# Substitutions in a minibinder against an HNH endonuclease

The target is an HNH endonuclease from Actinomycetes; the sequence shown may be only one domain of it.

Target sequence: MVWCGWRCVEYVDDGVRNWHGAVRNPRIRRRFWARCVPDLGSGCVVWTGAISGRGHGRFWVGQGWVVIAHRYAWALTHDQIPPAMIAHRCDNPICQNPDHLVASSPRENAMDWVHRRDTIGSPLRDVRGAHGRAIAIRQAVREGRDLTAVLAEGISDADRRQIPLW

Starting minibinder, the first working design: MNYRELWQEVMSGDVSLKGDKIIEKDGKLYYAVLVKDKDTGELYTQNIPFKTEKKLERFRKIFEIAIKNQ

Here is the predicted structure of the unmutated complex.
Amino acid sequence: MVWCGWRCVEYVDDGVRNWHGAVRNPRIRRRFWARCVPDLGSGCVVWTGAISGRGHGRFWVGQGWVVIAHRYAWALTHDQIPPAMIAHRCDNPICQNPDHLVASSPRENAMDWVHRRDTIGSPLRDVRGAHGRAIAIRQAVREGRDLTAVLAEGISDADRRQIPLW
Amino acid sequence: MNYRELWQEVMSGDVSLKGDKIIEKDGKLYYAVLVKDKDTGELYTQNIPFKTEKKLERFRKIFEIAIKNQ
């Protein structure tokens, strides 16, 4: 079960899959990055491929093996089998920028959840849900739109009334 | 050409990066790249405009990670 900045879960079963072969293969690495678009305003590297029901990128490595995209990005950068939990410090669940990926413990993950539950604009308060938010981010990048505006669209009317004017 | 187009051409394998540098011309900032066309072998340069040094640095950092060991 893998959590990424939100209650998205994929447990590690990859001990029998060839992670080192996948991250050391230049053709696979090139296909991976070709499905990404850098957004220089946020610093995120946004996944433009398939998105799971929980709002994460899905990357087909080959031979029927599909992984969560940011797990591949982490593994590629560290040349290691990815740990059970990798979070996004940017709160963009389809970001593949290794600088935005943090290996986290279950305790750290739970503490991050509590903070985000109470933060206006966070993934947990987005009216579109995790999947809808991820789809909107992907579409915005495809259209060259500003991610700030797309994220603001997910703020509820109630939350908008609580944003300070001063 | 913009940075997203450069990214796609390199990551698709249509061109390969052979050299790069940062240049400033008439007060405007460019990321200059030397690329080799995969199909023809032709070497040519492209100047990719950036509005700020911060954004160019941000792009260059992730671009380097993505092309490392290719």
């Amino acid at each position: 079960m893998v959590w990424c900045g939100w209650r998205c879960v994929e447990y590690v079963d990859d001990g029998v899959r060839n992670w080192h072969g996948a991250v050391r293969n230049p053709r696979i690495r090139r296909r991976f990055w070709a499905r990404c678009v850098p957004d220089l305003g946020s610093g995120c590297v946004v996944w433009t491929g398939a998105i799971s029901g929980r709002g994460h990128g899905r990357f087909w490595v080959g031979q029927g093996w599909v992984v969560i995209a940011h797990r591949y990005a982490w593994a590629l950068t560290h040349d290691q089998i990815p740990p059970a939990m990798i979070a996004h410090r940017c709160d963009n669940p389809i970001c593949q920028n290794p600088d935005h990926l943090v290996a986290s413990s279950p305790r750290e993950n739970a503490m991050d959840w509590v903070h985000r539950r109470d933060t206006i604009g966070s993934p947990l308060r987005d009216v579109r849900g995790a999947h809808g938010r991820a789809i909107a981010i992907r579409q915005a990048v495809r259209e060259g739109r500003d991610l700030t505006a797309v994220l603001a669209e997910g703020i509820s009317d109630a939350d908008r009334r609580q944003i300070p004017l001063w | 050409m913009n940075y997203r187009e450069l990214w796609q051409e390199v990551m698709s394998g249509d061109v390969s990066l052979k050299g790069d540098k940062i240049i400033e011309k008439d007060g405007k900032l460019y990321y200059a790249v030397l690329v080799k066309d995969k199909d023809t072998g032709e070497l040519y340069t492209q100047n990719i405009p950036f509005k700020t040094e911060k954004k160019l640095e941000r792009f260059r950092k992730i671009f380097e990670i993505a092309i490392k060991n290719q």

No laboratory measurement supports what follows: the structures and the binding outcomes alike are computed predictions.

1. The first mutant changes Arg4 to Tyr in the binder's first helix. The substitution is expected to weaken binding by a large margin, so the working design stays as it was. Arg4 lies against the target's Val37, forms a salt bridge with its Asp39, and hydrogen-bonds through its side chain to the backbone of Val141. Tyr4 keeps only the contact with Val37. A likely reason for the loss is that tyrosine carries no positive charge to pair with Asp39.

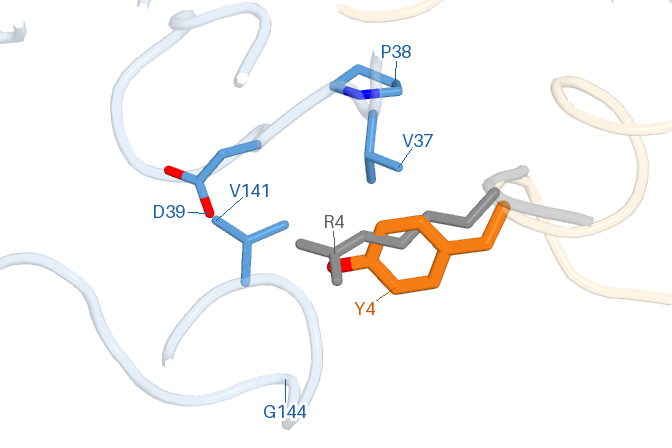
Arg4 to Tyr, with the old side chain in gray, the new one in orange, and the target's residues, including Val37, Asp39 and Val141, in blue. These views use one predicted model apiece and draw its polar contacts as dashes; a bond that most other predictions lack is treated as absent in the text.

2. The next mutant changes Ala66 to Ser in the binder's second helix. This appears strongly detrimental to predicted binding, and the working design is kept. Both side chains sit against the target's Trp33, so the contacts themselves do not explain the result. One possible reason is polarity: serine is only slightly larger than alanine, but it brings a hydroxyl group to a place where alanine offers a plain nonpolar surface to an aromatic ring.

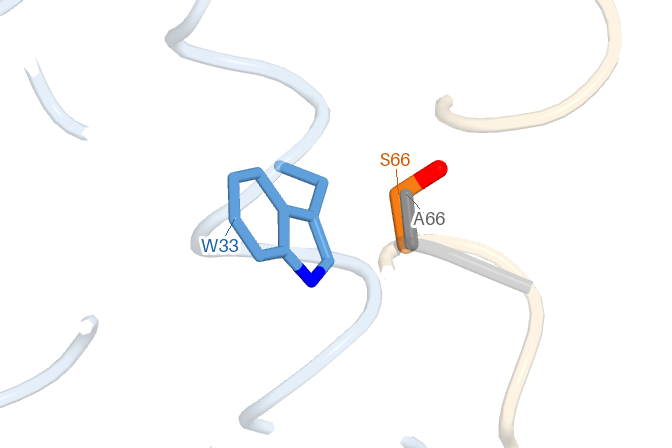
Ala66 to Ser, beside the target's Trp33.

3. This mutant changes Gln70 to Leu at the binder's C-terminal end. According to the structural model, the substitution increases predicted binding to the target, and it enters the working design. Gln70 makes only slight contact with the target's Arg29 and Arg30. Leu70 lies against Arg30, and its backbone hydrogen-bonds to Arg29. Elsewhere, the backbones of the binder's Val10 and Met11 gain hydrogen bonds to Arg30, and Ile62 reaches Pro38. The nonpolar leucine probably settles against the target better than the polar glutamine did.

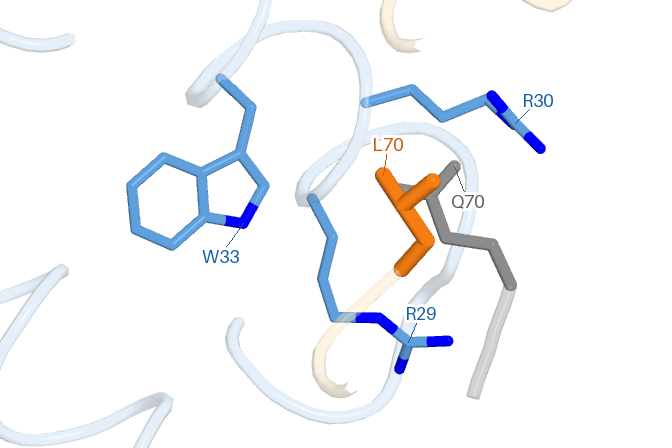
Gln70 to Leu, near the target's Arg29, Arg30 and Trp33.

4. Here Tyr3 becomes Phe in the first helix. Of the two, the working design and the Tyr3 to Phe mutant, neither is the better predicted binder, and the working design is kept. Tyr3 touches the target's Pro38 and Leu40, and its side chain hydrogen-bonds to the backbone of Pro38. Phe3 gives up that hydrogen bond but keeps both packing contacts. The inference is that the aromatic ring matters more here than the hydroxyl group.

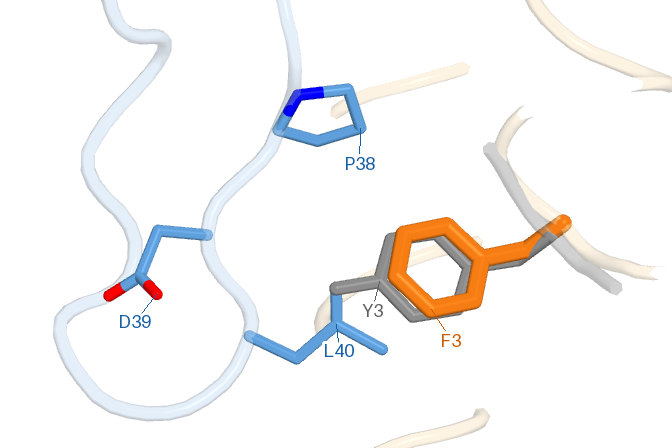
Tyr3 to Phe, near the target's Pro38, Asp39 and Leu40.

5. This mutant carries two substitutions in the second helix, Lys55 to Glu and Lys61 to Arg. Versus the working design, the pair is predicted to bind better, and both changes are carried forward. Residue 55 rests on the target's Leu40 before and after, although its charge is reversed. Residue 61 keeps its salt bridge with Asp99, now made by arginine. Around them, Ile62 exchanges Pro38 for Asn97, Trp7 loses contact with Val45, and Arg58 loses its packing on Leu40. These contacts do not explain the gain, and this mutant alone cannot divide the credit between the two substitutions.

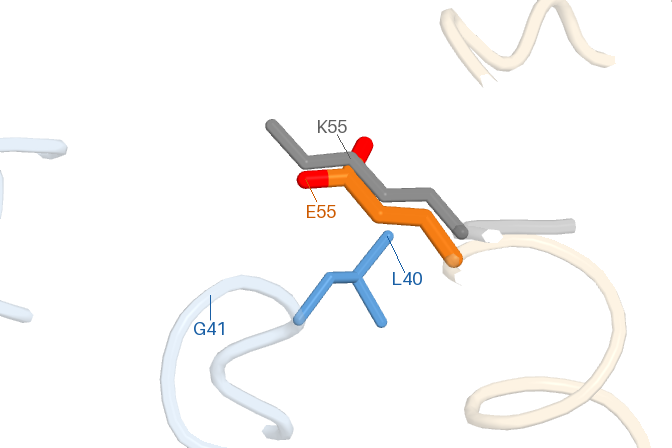
Lys55 to Glu, near the target's Leu40 and Gly41.

6. The next mutant combines Gln8 to Met in the first helix with Ile65 to Phe in the second. As far as binding the target goes, the pair is predicted to be detrimental, and the working design is unchanged. The side chain of Gln8 hydrogen-bonds to the backbone of the target's Ala34 and Cys36; Met8 makes only marginal contact with them. Phe65, by contrast, adds Trp33, Leu76 and Thr77 to the contact Ile65 already had with Pro98. The wider aromatic contact may not repay the lost hydrogen bonds, but the two effects were not separated.

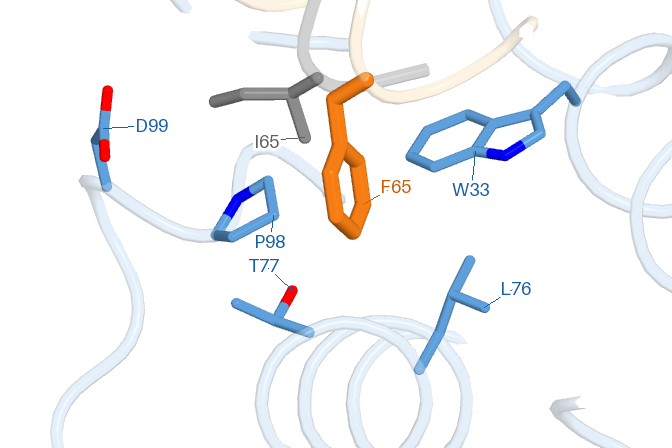
Ile65 to Phe, near the target's Trp33, Leu76, Thr77 and Pro98.

7. This mutant joins Gln8 to Trp with Arg58 to Glu in the second helix. The combination is expected to weaken binding by a large margin, and the working design is retained. Trp8 loses both of glutamine's hydrogen bonds and only grazes Ala34. At position 58, arginine's side chain hydrogen-bonds to the backbone of the target's Leu40 and Gly41, while glutamate's bonds to the backbone of Gly43 instead. Both residues touch Gly43. The lost hydrogen bonds may contribute to the poor result, but the share owed to each substitution is unknown.

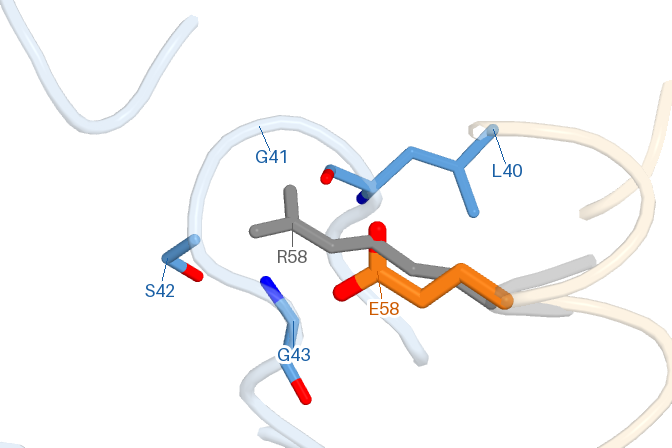
Arg58 to Glu, near the target's Leu40, Gly41, Ser42 and Gly43.

8. Next, Arg61 returns to Lys with everything else held fixed. The substitution appears detrimental to predicted binding, and arginine stays in the working design. Both side chains are positively charged and both form a salt bridge with the target's Asp99, so the listed contacts do not account for the difference. The binder's Asn69 even gains contact with Thr77. The comparison does isolate position 61, and it suggests that arginine contributed to the earlier gain made together with Glu55.

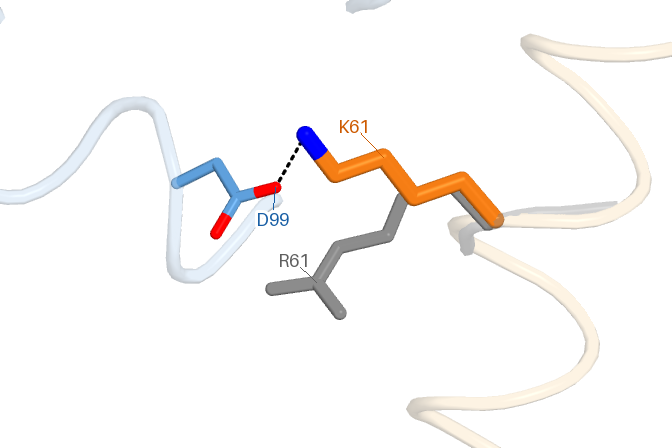
Arg61 to Lys, facing the target's Asp99.

9. This mutant changes Trp7 to Tyr in the first helix. According to the structural model, the substitution decreases predicted binding to the target, and the working design keeps its tryptophan. Trp7 lies against the target's Trp33, Cys36 and Pro38, and its side chain hydrogen-bonds to the backbone of Trp33 and Cys36. Tyr7 loses the packing on Trp33 and the hydrogen bond to Cys36. Ile65 and Asn69 move onto Trp33, but apparently without making up the difference. Tyrosine's smaller aromatic surface is a plausible reason.

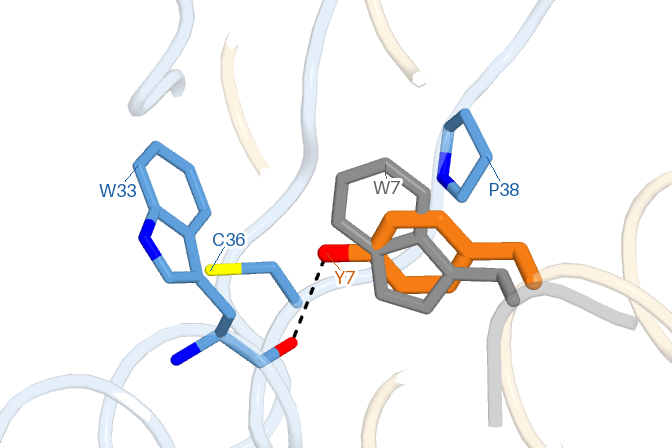
Trp7 to Tyr, near the target's Trp33, Cys36 and Pro38.

10. Two substitutions come together here: Phe50 to Trp in a loop and Leu70 to Gly at the C-terminal end. Of the two, the working design and this double mutant, the better predicted binder is the working design, by a wide margin, and it is kept. Trp50 still rests on the target's Leu40, as Phe50 did. Gly70 loses leucine's packing on Arg30 and its backbone hydrogen bond to Arg29, and the backbone of Met11 lets go of Arg30. Removing the nonpolar side chain at position 70 is a likely contributor, though Trp50 cannot be cleared of blame.

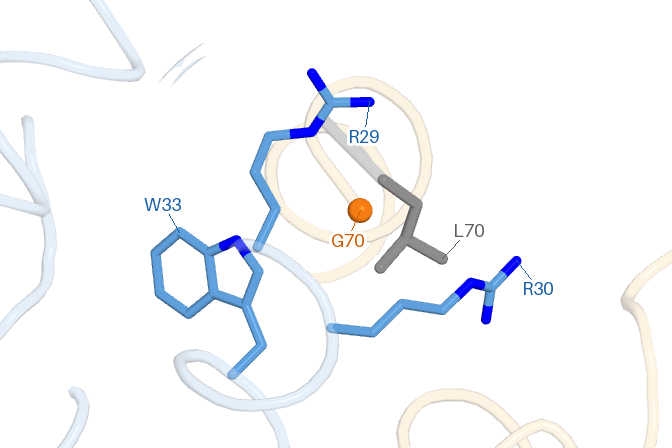
Leu70 to Gly, near the target's Arg29, Arg30 and Trp33.

11. This mutant changes Met11 to Ile in the first helix. Versus the working design, it is predicted to bind better, and Ile11 is carried forward. Both side chains lie against the target's Trp33 and Ala34, and both residues hydrogen-bond to Arg30 through the backbone. Nearby, Ile62 regains Pro38 and Ile65 reaches Trp33. In exchange, Arg4 loses its salt bridge with Asp39, and the side chains of Trp7 and Gln8 lose hydrogen bonds to the backbone of Trp33 and Ala34. The added nonpolar contact may outweigh these losses, but the contacts do not settle the matter.

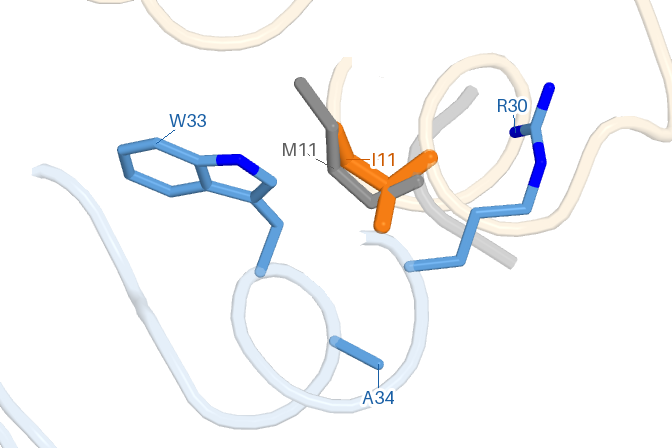
Met11 to Ile, near the target's Arg30, Trp33 and Ala34.

12. Ala66 is now changed to Asp. As far as binding the target goes, the substitution is predicted to be strongly detrimental, and alanine stays. Asp66 gains contacts: a salt bridge with the target's Arg29, a hydrogen bond to Trp33, and packing on Arg29, Trp33 and Leu76. Yet the binder shifts on the target, and Ile62 loses Pro38, Ile65 loses Trp33, and the backbone of Asn69 loses its hydrogen bond to Arg29. A larger, charged side chain probably disturbs the surrounding nonpolar contacts more than its new salt bridge repays.

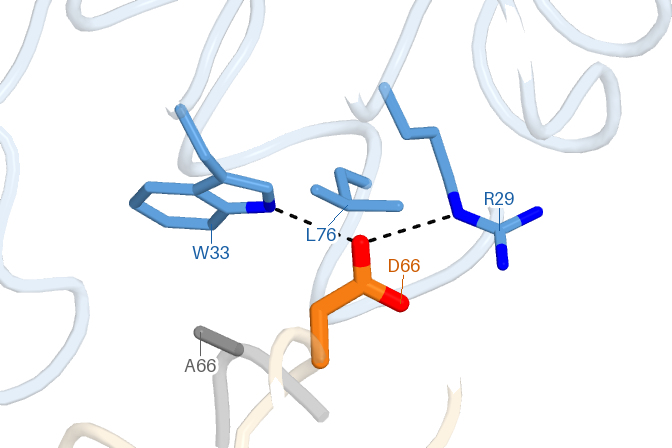
Ala66 to Asp, near the target's Arg29, Trp33 and Leu76.

13. This mutant changes Glu55 to Phe in the second helix. The substitution is expected to leave binding about as it is, so the working design does not change. Glu55 rests on the target's Leu40; Phe55 does too, and also touches Gly41. The extra aromatic surface brings no predicted benefit, which suggests that this position tolerates quite different side chains.

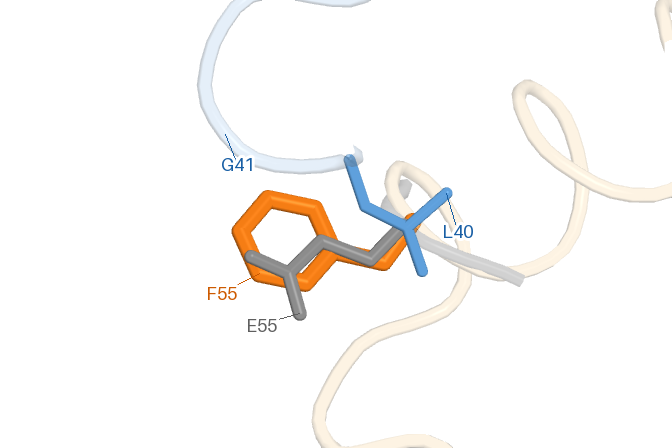
Glu55 to Phe, near the target's Leu40 and Gly41.

14. Position 4 is revisited with Arg4 to Ile. The substitution appears inconsequential for predicted binding, and arginine is retained. In the current working design, Arg4 touches the target's Val37 and its side chain hydrogen-bonds to the backbone of Val141, but it no longer pairs with Asp39. Ile4 keeps the contact with Val37 and loses the hydrogen bond. With the salt bridge already absent, there may be less for arginine's charge to contribute.

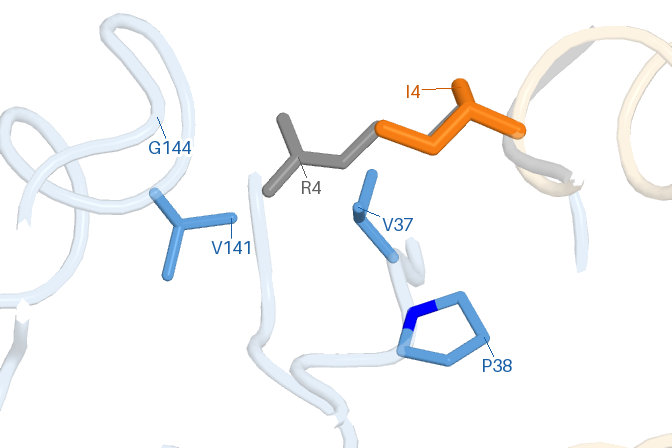
Arg4 to Ile, near the target's Val37, Pro38, Val141 and Gly144.

15. The same residue is then changed from Arg4 to Asn. According to the structural model, the substitution leaves predicted binding to the target about unaffected, and the working design again stays. Asn4 has only faint contact with Val37 and Pro38, and Tyr3 loses both its hydrogen bond to the backbone of Pro38 and its packing there. Meanwhile, Asn69 gains a backbone hydrogen bond to Trp33 and contact with Thr77. These gains may offset the losses.

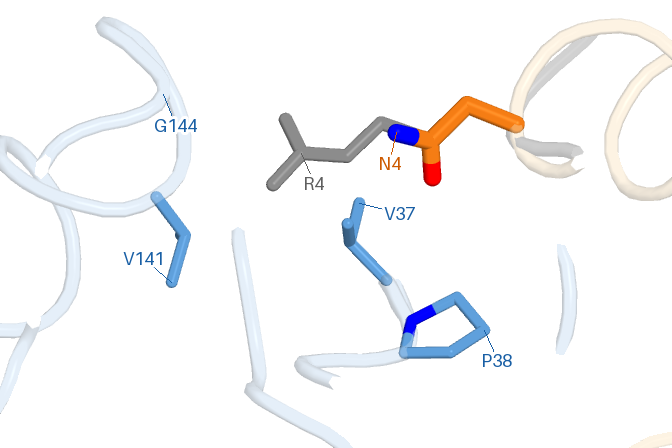
Arg4 to Asn, near the target's Val37, Pro38, Val141 and Gly144.

16. This mutant changes Ile62 to Tyr in the second helix. Of the two, the working design and the Ile62 to Tyr mutant, the better predicted binder is the working design, by a large margin, and isoleucine is kept. Ile62 lies against the target's Pro38 and Val45. With Tyr62, the model finds no placement of the binder that it can trust, so no new contacts can be compared. Tyrosine's greater bulk may not fit between the two partners.

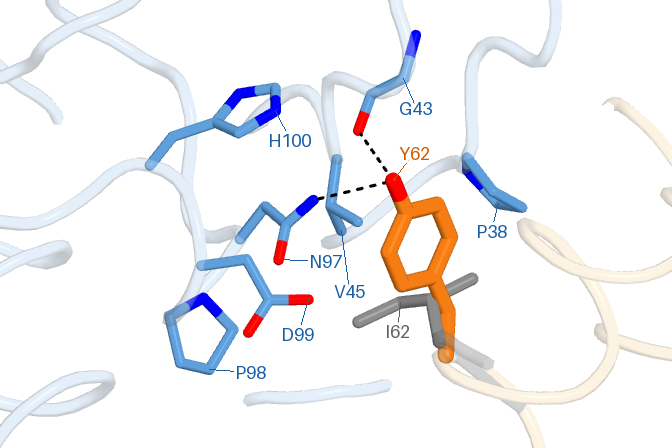
Ile62 to Tyr, near the target's Pro38, Val45, Asn97 and Pro98.

The overall best is the working design that took in Met11 to Ile. It also carries Lys55 to Glu, Lys61 to Arg and Gln70 to Leu, and it is predicted to bind far better than the starting minibinder.

Final sequence: MNYRELWQEVISGDVSLKGDKIIEKDGKLYYAVLVKDKDTGELYTQNIPFKTEKELERFRRIFEIAIKNL

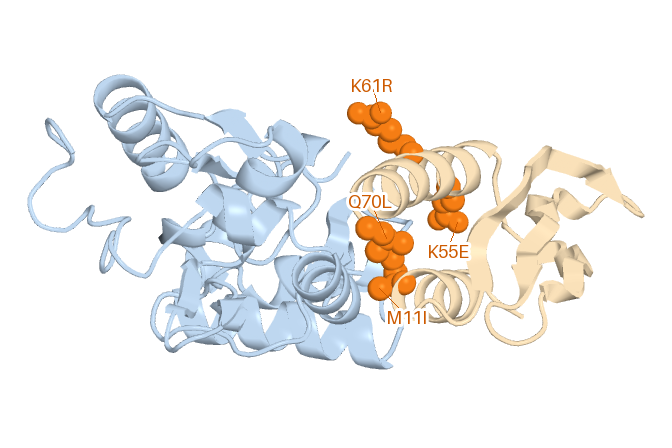
The whole final complex, with the target in pale blue, the binder in pale orange, and the side chains that differ from the start as orange spheres.

## What this target wants from a binder

The predictions favor a nonpolar core around the target's Trp33, Pro38 and Val45. Position 7 wants tryptophan's broad aromatic surface, position 11 favors isoleucine over methionine, and position 62 favors isoleucine over tyrosine. Position 66 wants small, nonpolar alanine; even serine is predicted to cost a great deal, and aspartate does too, despite its new salt bridge.

At the edges, position 61 favors arginine facing the target's Asp99, with lysine a weaker substitute. Position 70 favors leucine over glutamine near Arg29 and Arg30; glycine fared badly there, though only alongside another change. Position 3 needs an aromatic ring but not necessarily a hydroxyl group.

Other positions are less settled. At position 55, glutamate and phenylalanine are predicted to do equally well. Position 4 accepts arginine, isoleucine or asparagine in the later design, while tyrosine did badly in the starting one. Arginine at 58 is worth keeping for its hydrogen bonds to the target's backbone, but its replacement was tried only in combination. The same caution applies to glutamine at 8, whose hydrogen bonds do not persist in the final model.

The predictions advise against placing polar or charged groups against Trp33 from position 66, forcing bulk into position 62, or trusting a new contact without checking what it displaces nearby.